# Design review: a minibinder for an archaeal proteasome assembly chaperone family protein

The target is a proteasome assembly chaperone family protein from Archaea.

Target sequence: MAVKIVESGKFNLKSPYLVEGFPGIGLVGTIAANFLVEHLNMEFFGYVTSEQFSPISSVHNYTPLHPARMYKSKKHNLVVLFSELIIPMKTIYPLSHEILAWAERRKAKQILSLGGINIKGEQDSVYGIASTSDLGKMLKKKGVKLIREGVTTGVSGVLLAECATKKFPAISLLSEAHADYMDPKGAAMVLDALSEVTNLKINTKELVKQGKEIESNVKKLLEQAKGADEEYKKASTLGPMYG

Starting binder sequence: SFQEILEIQLSFLERLRKYSGLLGRMASRLYEQLRRAIEQGDPEDIEEAARLAATFIRQSRAFLASR

Co-folded model of the target and the binder:
């Protein structure tokens, strides 16, 4: 198997939730998962290995880090898997298979995928997909809008389809998010939904604040681009058309 | 040109990799992935690394403007 989860040390959790987040729309999944790990002071215990990954580690607080990593919290009975690496296309199916196999092997209570979905109106909704009808009913009860028709992609999409086939309990939580820039507000929204589903208590106010800063900067960047475009239009308007 | 695009991407990633935390770590990995692909000269690896860099840079541009 080209992709494997490697654990370091003993696994000491019983039927944990498995939360996962990968780079995608608005970077919602990775931002949310990283925030969760940091705010719960979760313990590193494993990583994903693949020949498709660049042989690179980063250093954080004097510690070299794998690009896709697993953390645990005994207090919250929680495992988080997240990636700082955009998952290579050839790795998507093998990684999805390995996550499900790991969840089955460790008898995870449920898989919860965090991500973003394109804004459909105002950014105010979290959407969901469930691997079983009972989980779908639970999501609706918690105020998550079920996706009736659509297309899911990447690790989260493949993983959810495999879970549905095996009737393994899994959900995907997808906050409305801006596709064209990172969206910490979207990450806050999906973490609020996660809190409702799992009864975790997560203070997301810092993510909302970061989201407001980024929205302001996007407006500034767009104003700069619009000005330059108008100057080029003026320079070219009288050339080929009238000469 | 494509080579000029790669140089711009490396420059942007180099600036971002200096930040601590999630963004800096993501930028560092993409910088090294793109740099190594260019050194090895494999067109498929270069195209993939450049595509990933373009996505990340687009998503990160507004962050750098505030700093």
């Amino acid at each position: 198997m080209a992709v494997k989860i490697v654990e370091s040390g003993k696994f000491n959790l019983k039927s944990p939730y498995l939360v996962e987040g990968f780079p995608g729309i608005g970077l919602v999944g990775t931002i949310a998962a990283n925030f969760l790990v940091e705010h719960l002071n979760m313990e590193f215990f494993g990583y994903v290995t693949s020949e498709q990954f660049s042989p690179i580690s980063s250093v954080h607080n004097y510690t070299p880090l794998h690009p896709a990593r697993m953390y645990k919290s005994k207090k919250h009975n929680l495992v988080v898997l997240f990636s700082e690496l955009i998952i290579p296309m050839k790795t998507i199916y093998p990684l999805s298979h390995e996550i499900l196999a790991w969840a089955e092997r460790r008898k995870a209570k449920q898989i919860l995928s965090l991500g973003g979905i394109n804004i459909k109106g105002e950014q105010d909704s979290v959407y969901g997909i469930a691997s079983t009808s009972d989980l779908g009913k639970m999501l609706k009860k918690k105020g998550v809008k079920l996706i009736r028709e659509g297309v899911t992609t990447g690790v989260s999409g493949v993983l959810l389809a495999e879970c549905a086939t095996k009737k393994f309990p899994a959900i995907s939580l997808l906050s409305e998010a801006h596709a064209d820039y990172m969206d910490p507000k979207g990450a806050a929204m999906v973490l609020d939904a996660l809190s409702e589903v799992t009864n975790l208590k997560i203070n997301t106010k810092e993510l909302v604040k970061q989201g407001k800063e980024i929205e302001s900067n996007v407006k500034k960047l767009l104003e700069q681009a619009k000005g330059a475009d108008e100057e080029y239009k003026k320079a070219s308007t009288l050339g080929p058309m009238y000469g | 040109s494509f080579q000029e695009i790669l140089e711009i991407q490396l420059s942007f990633l180099e600036r971002l990799r200096k930040y601590s935390g999630l963004l800096g770590r993501m930028a560092s990995r993409l910088y090294e992935q793109l740099r190594r692909a260019i050194e090895q000269g494999d067109p498929e690896d270069i195209e993939e690394a450049a595509r990933l860099a373009a996505t990340f840079i687009r998503q990160s541009r507004a962050f750098l403007a505030s700093r």

Every structure and binding outcome described here is a computational prediction rather than a measurement.

## Step 1: R36F/L52N

R36F/L52N is expected to make little difference. On the binder's second helix, Arg36 lies against target Ile56, whereas Phe36 rests on neighbouring Pro55. On the third helix, Asn52 meets target Ile86 just as Leu52 does, suggesting that this contact does not require a hydrophobic side chain. The starting design remains the parent.

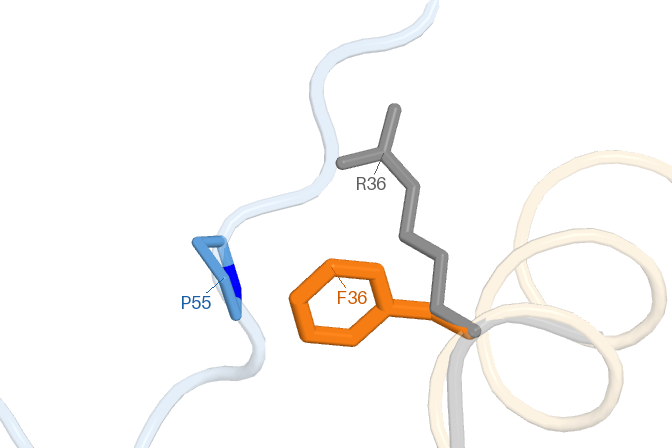
R36F beside target Pro55, with the old binder laid onto the new pose, the old side chain gray, the new one orange and the target blue. Throughout, dashed lines are the polar contacts of just the one model drawn; the text follows the consensus of the predictions, so the two can differ.

## Step 2: R29L/L30Y

R29L/L30Y is expected to help greatly. In helix 2, binder Arg29 forms a salt bridge with target Glu84 and hydrogen bonds to Ser58 and nearby backbone, but sits close to the target's positively charged Arg69. Leu29 instead packs against target Ile56, Ser57, Ser58, Pro67, Glu84 and Leu85. Binder Leu30 has no steady partner, while Tyr30 reaches target Leu85 and hydrogen bonds to the backbone of Ile86.

Leucine plausibly suits this partly nonpolar patch and relieves charge repulsion, while tyrosine adds both packing and a polar anchor. The binder also shifts position, and neither mutation can be credited alone. Both pass into the new parent.

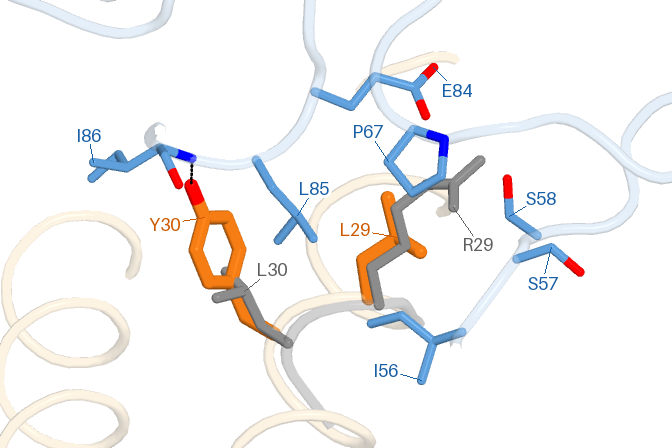
R29L/L30Y among target Ile56, Ser58, Pro67, Glu84, Leu85 and Ile86.

## Step 3: R25Q/R58Q

The pair R25Q/R58Q is expected to hurt badly. In the parent, helix 2's Arg25 forms a salt bridge with target Glu84, hydrogen bonds to Asn34 and leans on His60. Helix 3's Arg58 bonds to the backbone of target Ser236. The variant cannot be placed reliably, so its contacts are unknown. Glutamine can hydrogen bond but has no charge, making loss of the salt bridge one possible cause. The parent stays.

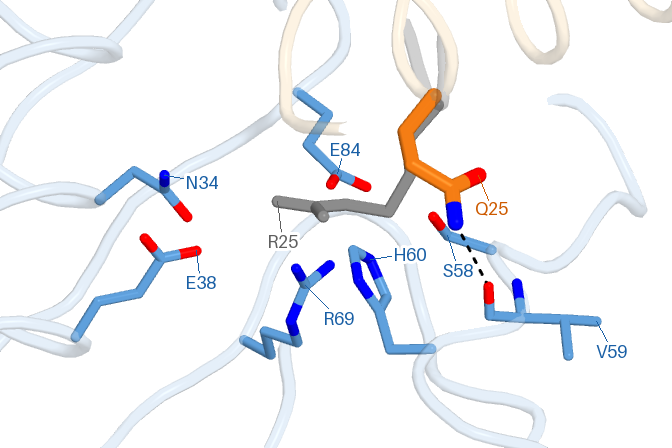
R25Q near target Asn34, Glu38, His60, Arg69 and Glu84.

## Step 4: A54L/R61L

A54L/R61L is expected to hurt severely and is dropped. Both positions lie in binder helix 3. Ala54 fits against target Ser236 and Leu238, while Arg61 lies along target Tyr181, Val218, Leu221 and Tyr232, hydrogen bonding to the last. No dependable binding mode emerges for the variant. Leucine may be too bulky at 54, or lack the reach and polar tip useful at 61.

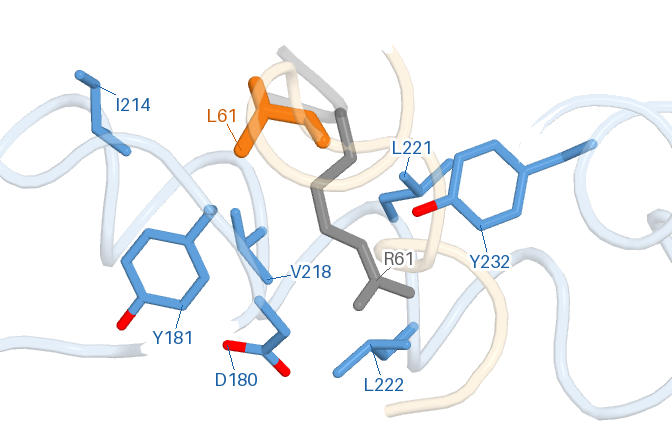
R61L, with the variant laid onto the parent's pose, near target Tyr181, Val218, Leu221 and Tyr232.

## Step 5: I8A/R25T

Together, I8A/R25T are expected to hurt. Binder Thr25 only grazes target Ser58, His60 and Glu84, without arginine's salt bridge or its hydrogen bond to Asn34. In helix 1, shortening Ile8 to alanine exchanges contact with target Glu231 for Lys234 and Ala235. The lost polar contacts at 25 seem the likelier cause, though they are not isolated. The parent is kept.

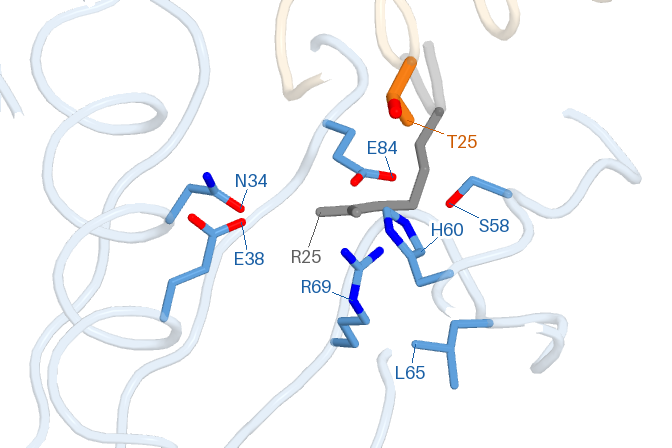
R25T beside target Asn34, Ser58, His60 and Glu84.

## Step 6: Y30R/A50S

Y30R/A50S is expected to hurt a great deal, leaving the parent unchanged. It removes the binder ring that lies on target Leu85 and the hydroxyl available to the Ile86 backbone. Ala50, in helix 3, only brushes target Leu238. The new complex is too uncertain to interpret, but the parent's contacts suggest that Tyr30 is the greater loss.

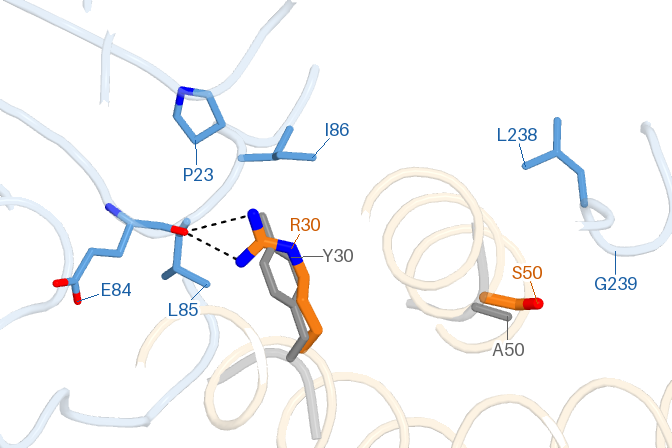
Y30R/A50S with target Glu84, Leu85, Ile86 and Leu238.

## Step 7: Q33E/I57L

Introducing Q33E/I57L is expected to hurt sharply. Binder Gln33, in helix 2, hydrogen bonds to target Ser54, and Ile57, in helix 3, packs against target Tyr232, Ala235 and Ser236. The variant has no convincing placement and is set aside. Both mutations roughly preserve size, but glutamate adds charge and loses a hydrogen bond donor, while leucine branches differently. Either could be responsible.

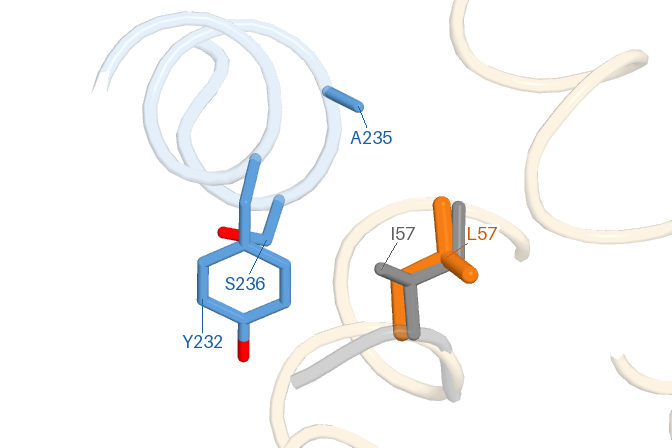
I57L next to target Tyr232, Ala235 and Ser236.

## Step 8: R25F/R61N

R25F/R61N is expected to hurt heavily and is not carried forward. Phenylalanine cannot reproduce binder Arg25's polar bonds to target Asn34 and Glu84, and asparagine is probably too short to span the target surface from Tyr181 to Tyr232 as Arg61 does. These inferences rest on the parent, since the variant's orientation is unresolved.

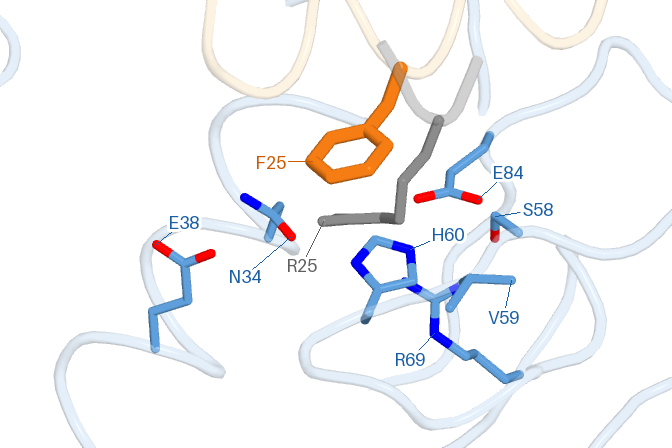
R25F amid target Asn34, Glu38, His60 and Glu84.

## Step 9: F12W/L22G

The mutations F12W/L22G are expected to hurt greatly, so the parent stands. Its Leu22, in helix 2, nestles against target Thr30, Ile31, Asn34 and Glu84. Its Phe12, in helix 1, touches target Glu231, Tyr232 and Ala235. The variant yields no trustworthy contacts. Glycine removes side-chain packing and may loosen the helix, although crowding by tryptophan could also contribute.

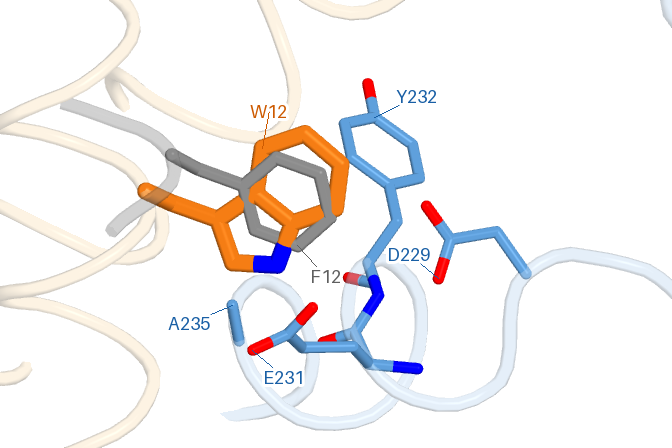
F12W near target Glu231, Tyr232 and Ala235.

## Step 10: R36Y/L52V

R36Y/L52V is expected to help, and becomes the parent. Binder Arg36 only skims target Pro55 and Ile56, whereas Tyr36 settles against Pro55. The smaller Val52 preserves contact with target Ile86. Elsewhere, binder Tyr30 gains a hydrogen bond to the target's Glu84 backbone and binder Phe56 meets target Leu27, while binder Arg61 loses its bond to target Tyr232.

Aromatic rings often pack well on proline, which may contribute here. However, Phe36 reaches the same proline in step 1 without a net gain, so that contact alone is an incomplete explanation.

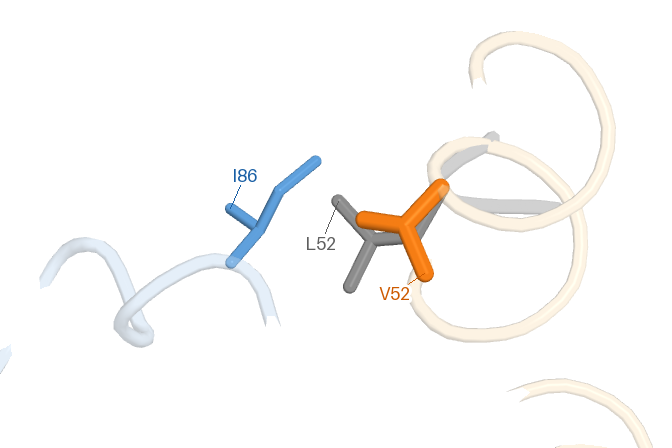
L52V beside target Ile86.

## Step 11: Y36F/A54E

Y36F/A54E is expected to hurt badly and is discarded. Binder Phe36 still rests on target Pro55, but position 54 moves from target Ser236 to Tyr232 as the binder shifts. Taken with step 4, this suggests that larger residues fit poorly at 54, although a cost from losing the tyrosine hydroxyl cannot be excluded.

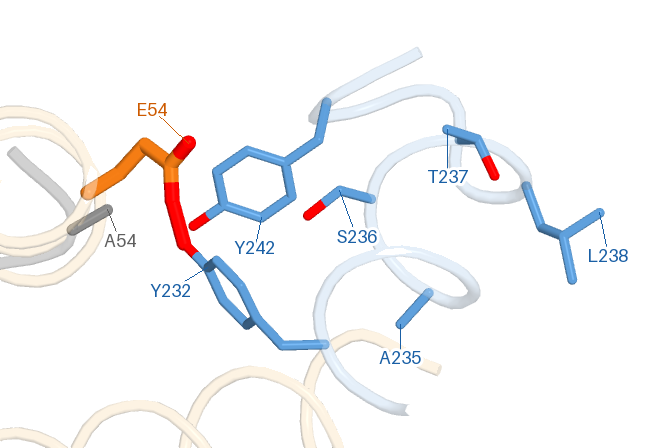
A54E among target Tyr232, Ala235, Ser236 and Leu238.

## Step 12: R25I/L29A

Combining R25I/L29A is expected to hurt severely. Binder Ile25 keeps contact with target His60 but forfeits the bonds to Asn34 and Glu84. Binder Ala29 touches only target Leu85, where leucine also covers Ile56, Ser58, Pro67 and Glu84. Losing polar anchoring and packing on adjacent helical turns probably explains the result. The parent is retained.

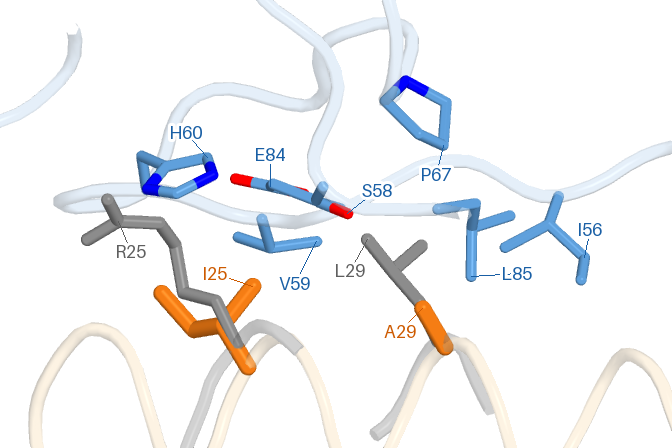
R25I/L29A with target Ile56, His60, Pro67, Glu84 and Leu85.

## Step 13: F12N/R58L

F12N/R58L is expected to be about neutral, and the parent stays. Binder Asn12 gives up phenylalanine's packing on target Glu231, Tyr232 and Ala235. Binder Leu58 scarcely reaches target Asp180, losing arginine's salt bridge there and its bond to the Ser236 backbone. These losses do not explain the unchanged outcome; the contacts may be dispensable, or the mutations may offset each other.

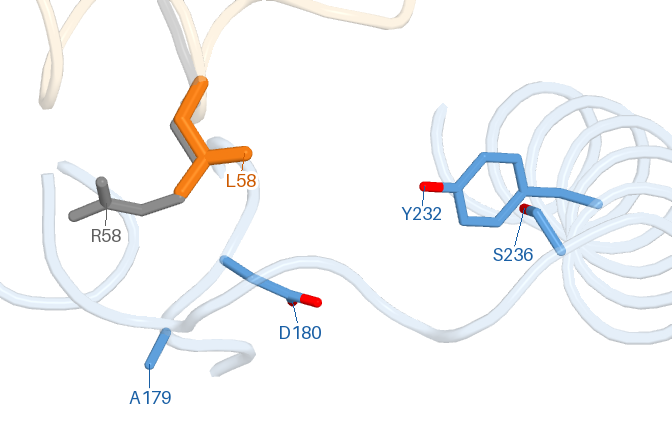
R58L near target Ala179, Asp180, Tyr232 and Ser236.

## Step 14: I8A/R51S

I8A/R51S is expected to hurt and is not adopted. Binder position 8 trades target Glu231 for Ala235, and position 51, in helix 3, trades target Leu238 for Pro240. Binder Arg58 stops packing against target Asp180, yet binder Ser11 and Arg15 gain polar contacts with target Glu231. The contacts give no clear cause. I8A also appears in step 5, but never alone.

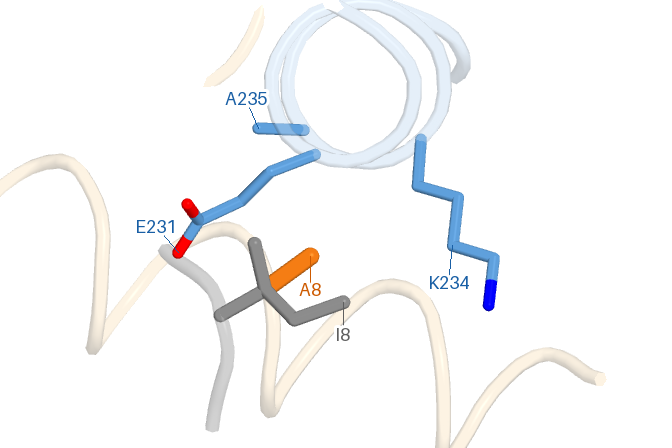
I8A beside target Glu231, Lys234 and Ala235.

## Step 15: F2Y/L22F

The pair F2Y/L22F is expected to hurt, so the parent continues. Binder Phe22 meets the same target residues as leucine (Thr30, Ile31, Asn34 and Glu84), but binder Arg25 loses its hydrogen bond to Asn34. The larger ring may disturb its neighbour. In helix 1, Tyr2 makes only glancing contact with target Leu238, where Phe2 has no steady partner.

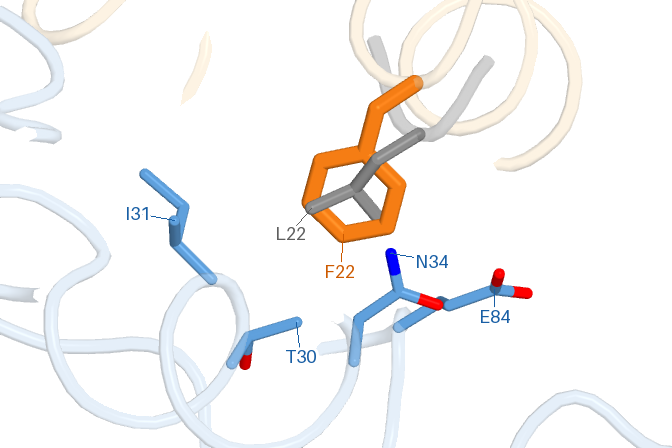
L22F against target Thr30, Ile31, Asn34 and Glu84.

## Step 16: F12N/V52N

F12N/V52N is expected to help, and both mutations are kept. Binder Asn12 again lets go of target Glu231, Tyr232 and Ala235, while Asn52 takes over valine's contact with target Ile86. Binder Ile8, Gln9 and Arg58 also lose some packing, but binder Arg25 gains a salt bridge to target Glu38.

That indirect gain may outweigh the lost contacts. Each asparagine also appears in a neutral pair (steps 1 and 13), so neither can be given the credit.

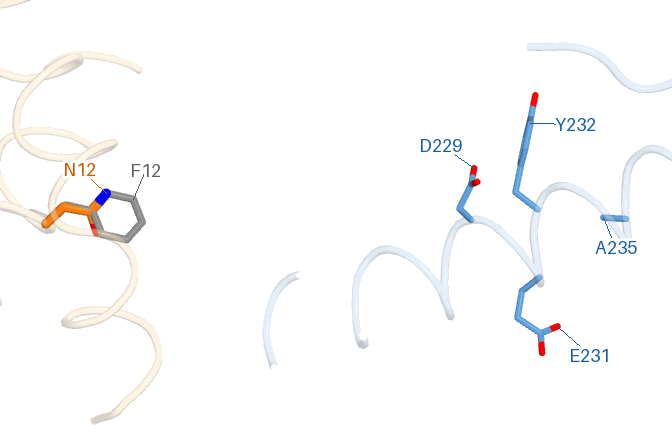
F12N near target Asp229, Glu231, Tyr232 and Ala235.

## The best design and what the target favors

The step 16 design is the best overall. It carries F12N/R29L/L30Y/R36Y/L52N, which together are expected to help greatly relative to the start.

Final binder sequence: SFQEILEIQLSNLERLRKYSGLLGRMASLYYEQLRYAIEQGDPEDIEEAARNAATFIRQSRAFLASR

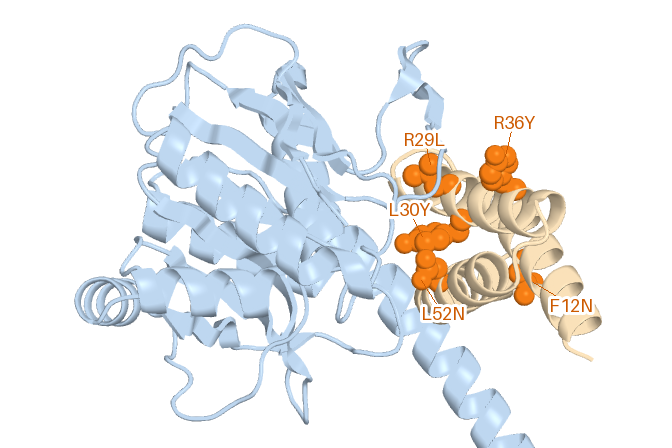
The whole final complex, with the target pale blue, the binder pale orange and side chains that differ from the start as orange spheres.

The predictions favor an interface carried by binder helices 2 and 3, though paired mutations make each positional preference an inference. On helix 2, they favor leucine at 22 against target Thr30 and Ile31, and arginine at 25 to reach target Asn34, Glu38 and Glu84. Position 29 suits an uncharged side chain large enough to span target Ile56, Pro67 and Leu85, such as leucine. Tyrosine at 30 bonds to target backbone, glutamine at 33 meets target Ser54, and tyrosine at 36 covers target Pro55.

On helix 3, the predictions favor keeping Ala54 small and retaining Ile57 and the long Arg61. Position 52 accepts leucine, valine or asparagine against target Ile86. Binder Gln59, never varied, bonds to the backbone of target Gly24 and Met182. Aromatic packing from binder position 12 appears unnecessary.

The predictions argue against replacing binder Arg25, shrinking Leu29 to alanine, placing arginine at 29 or 30, using glycine or phenylalanine at 22, and enlarging Ala54.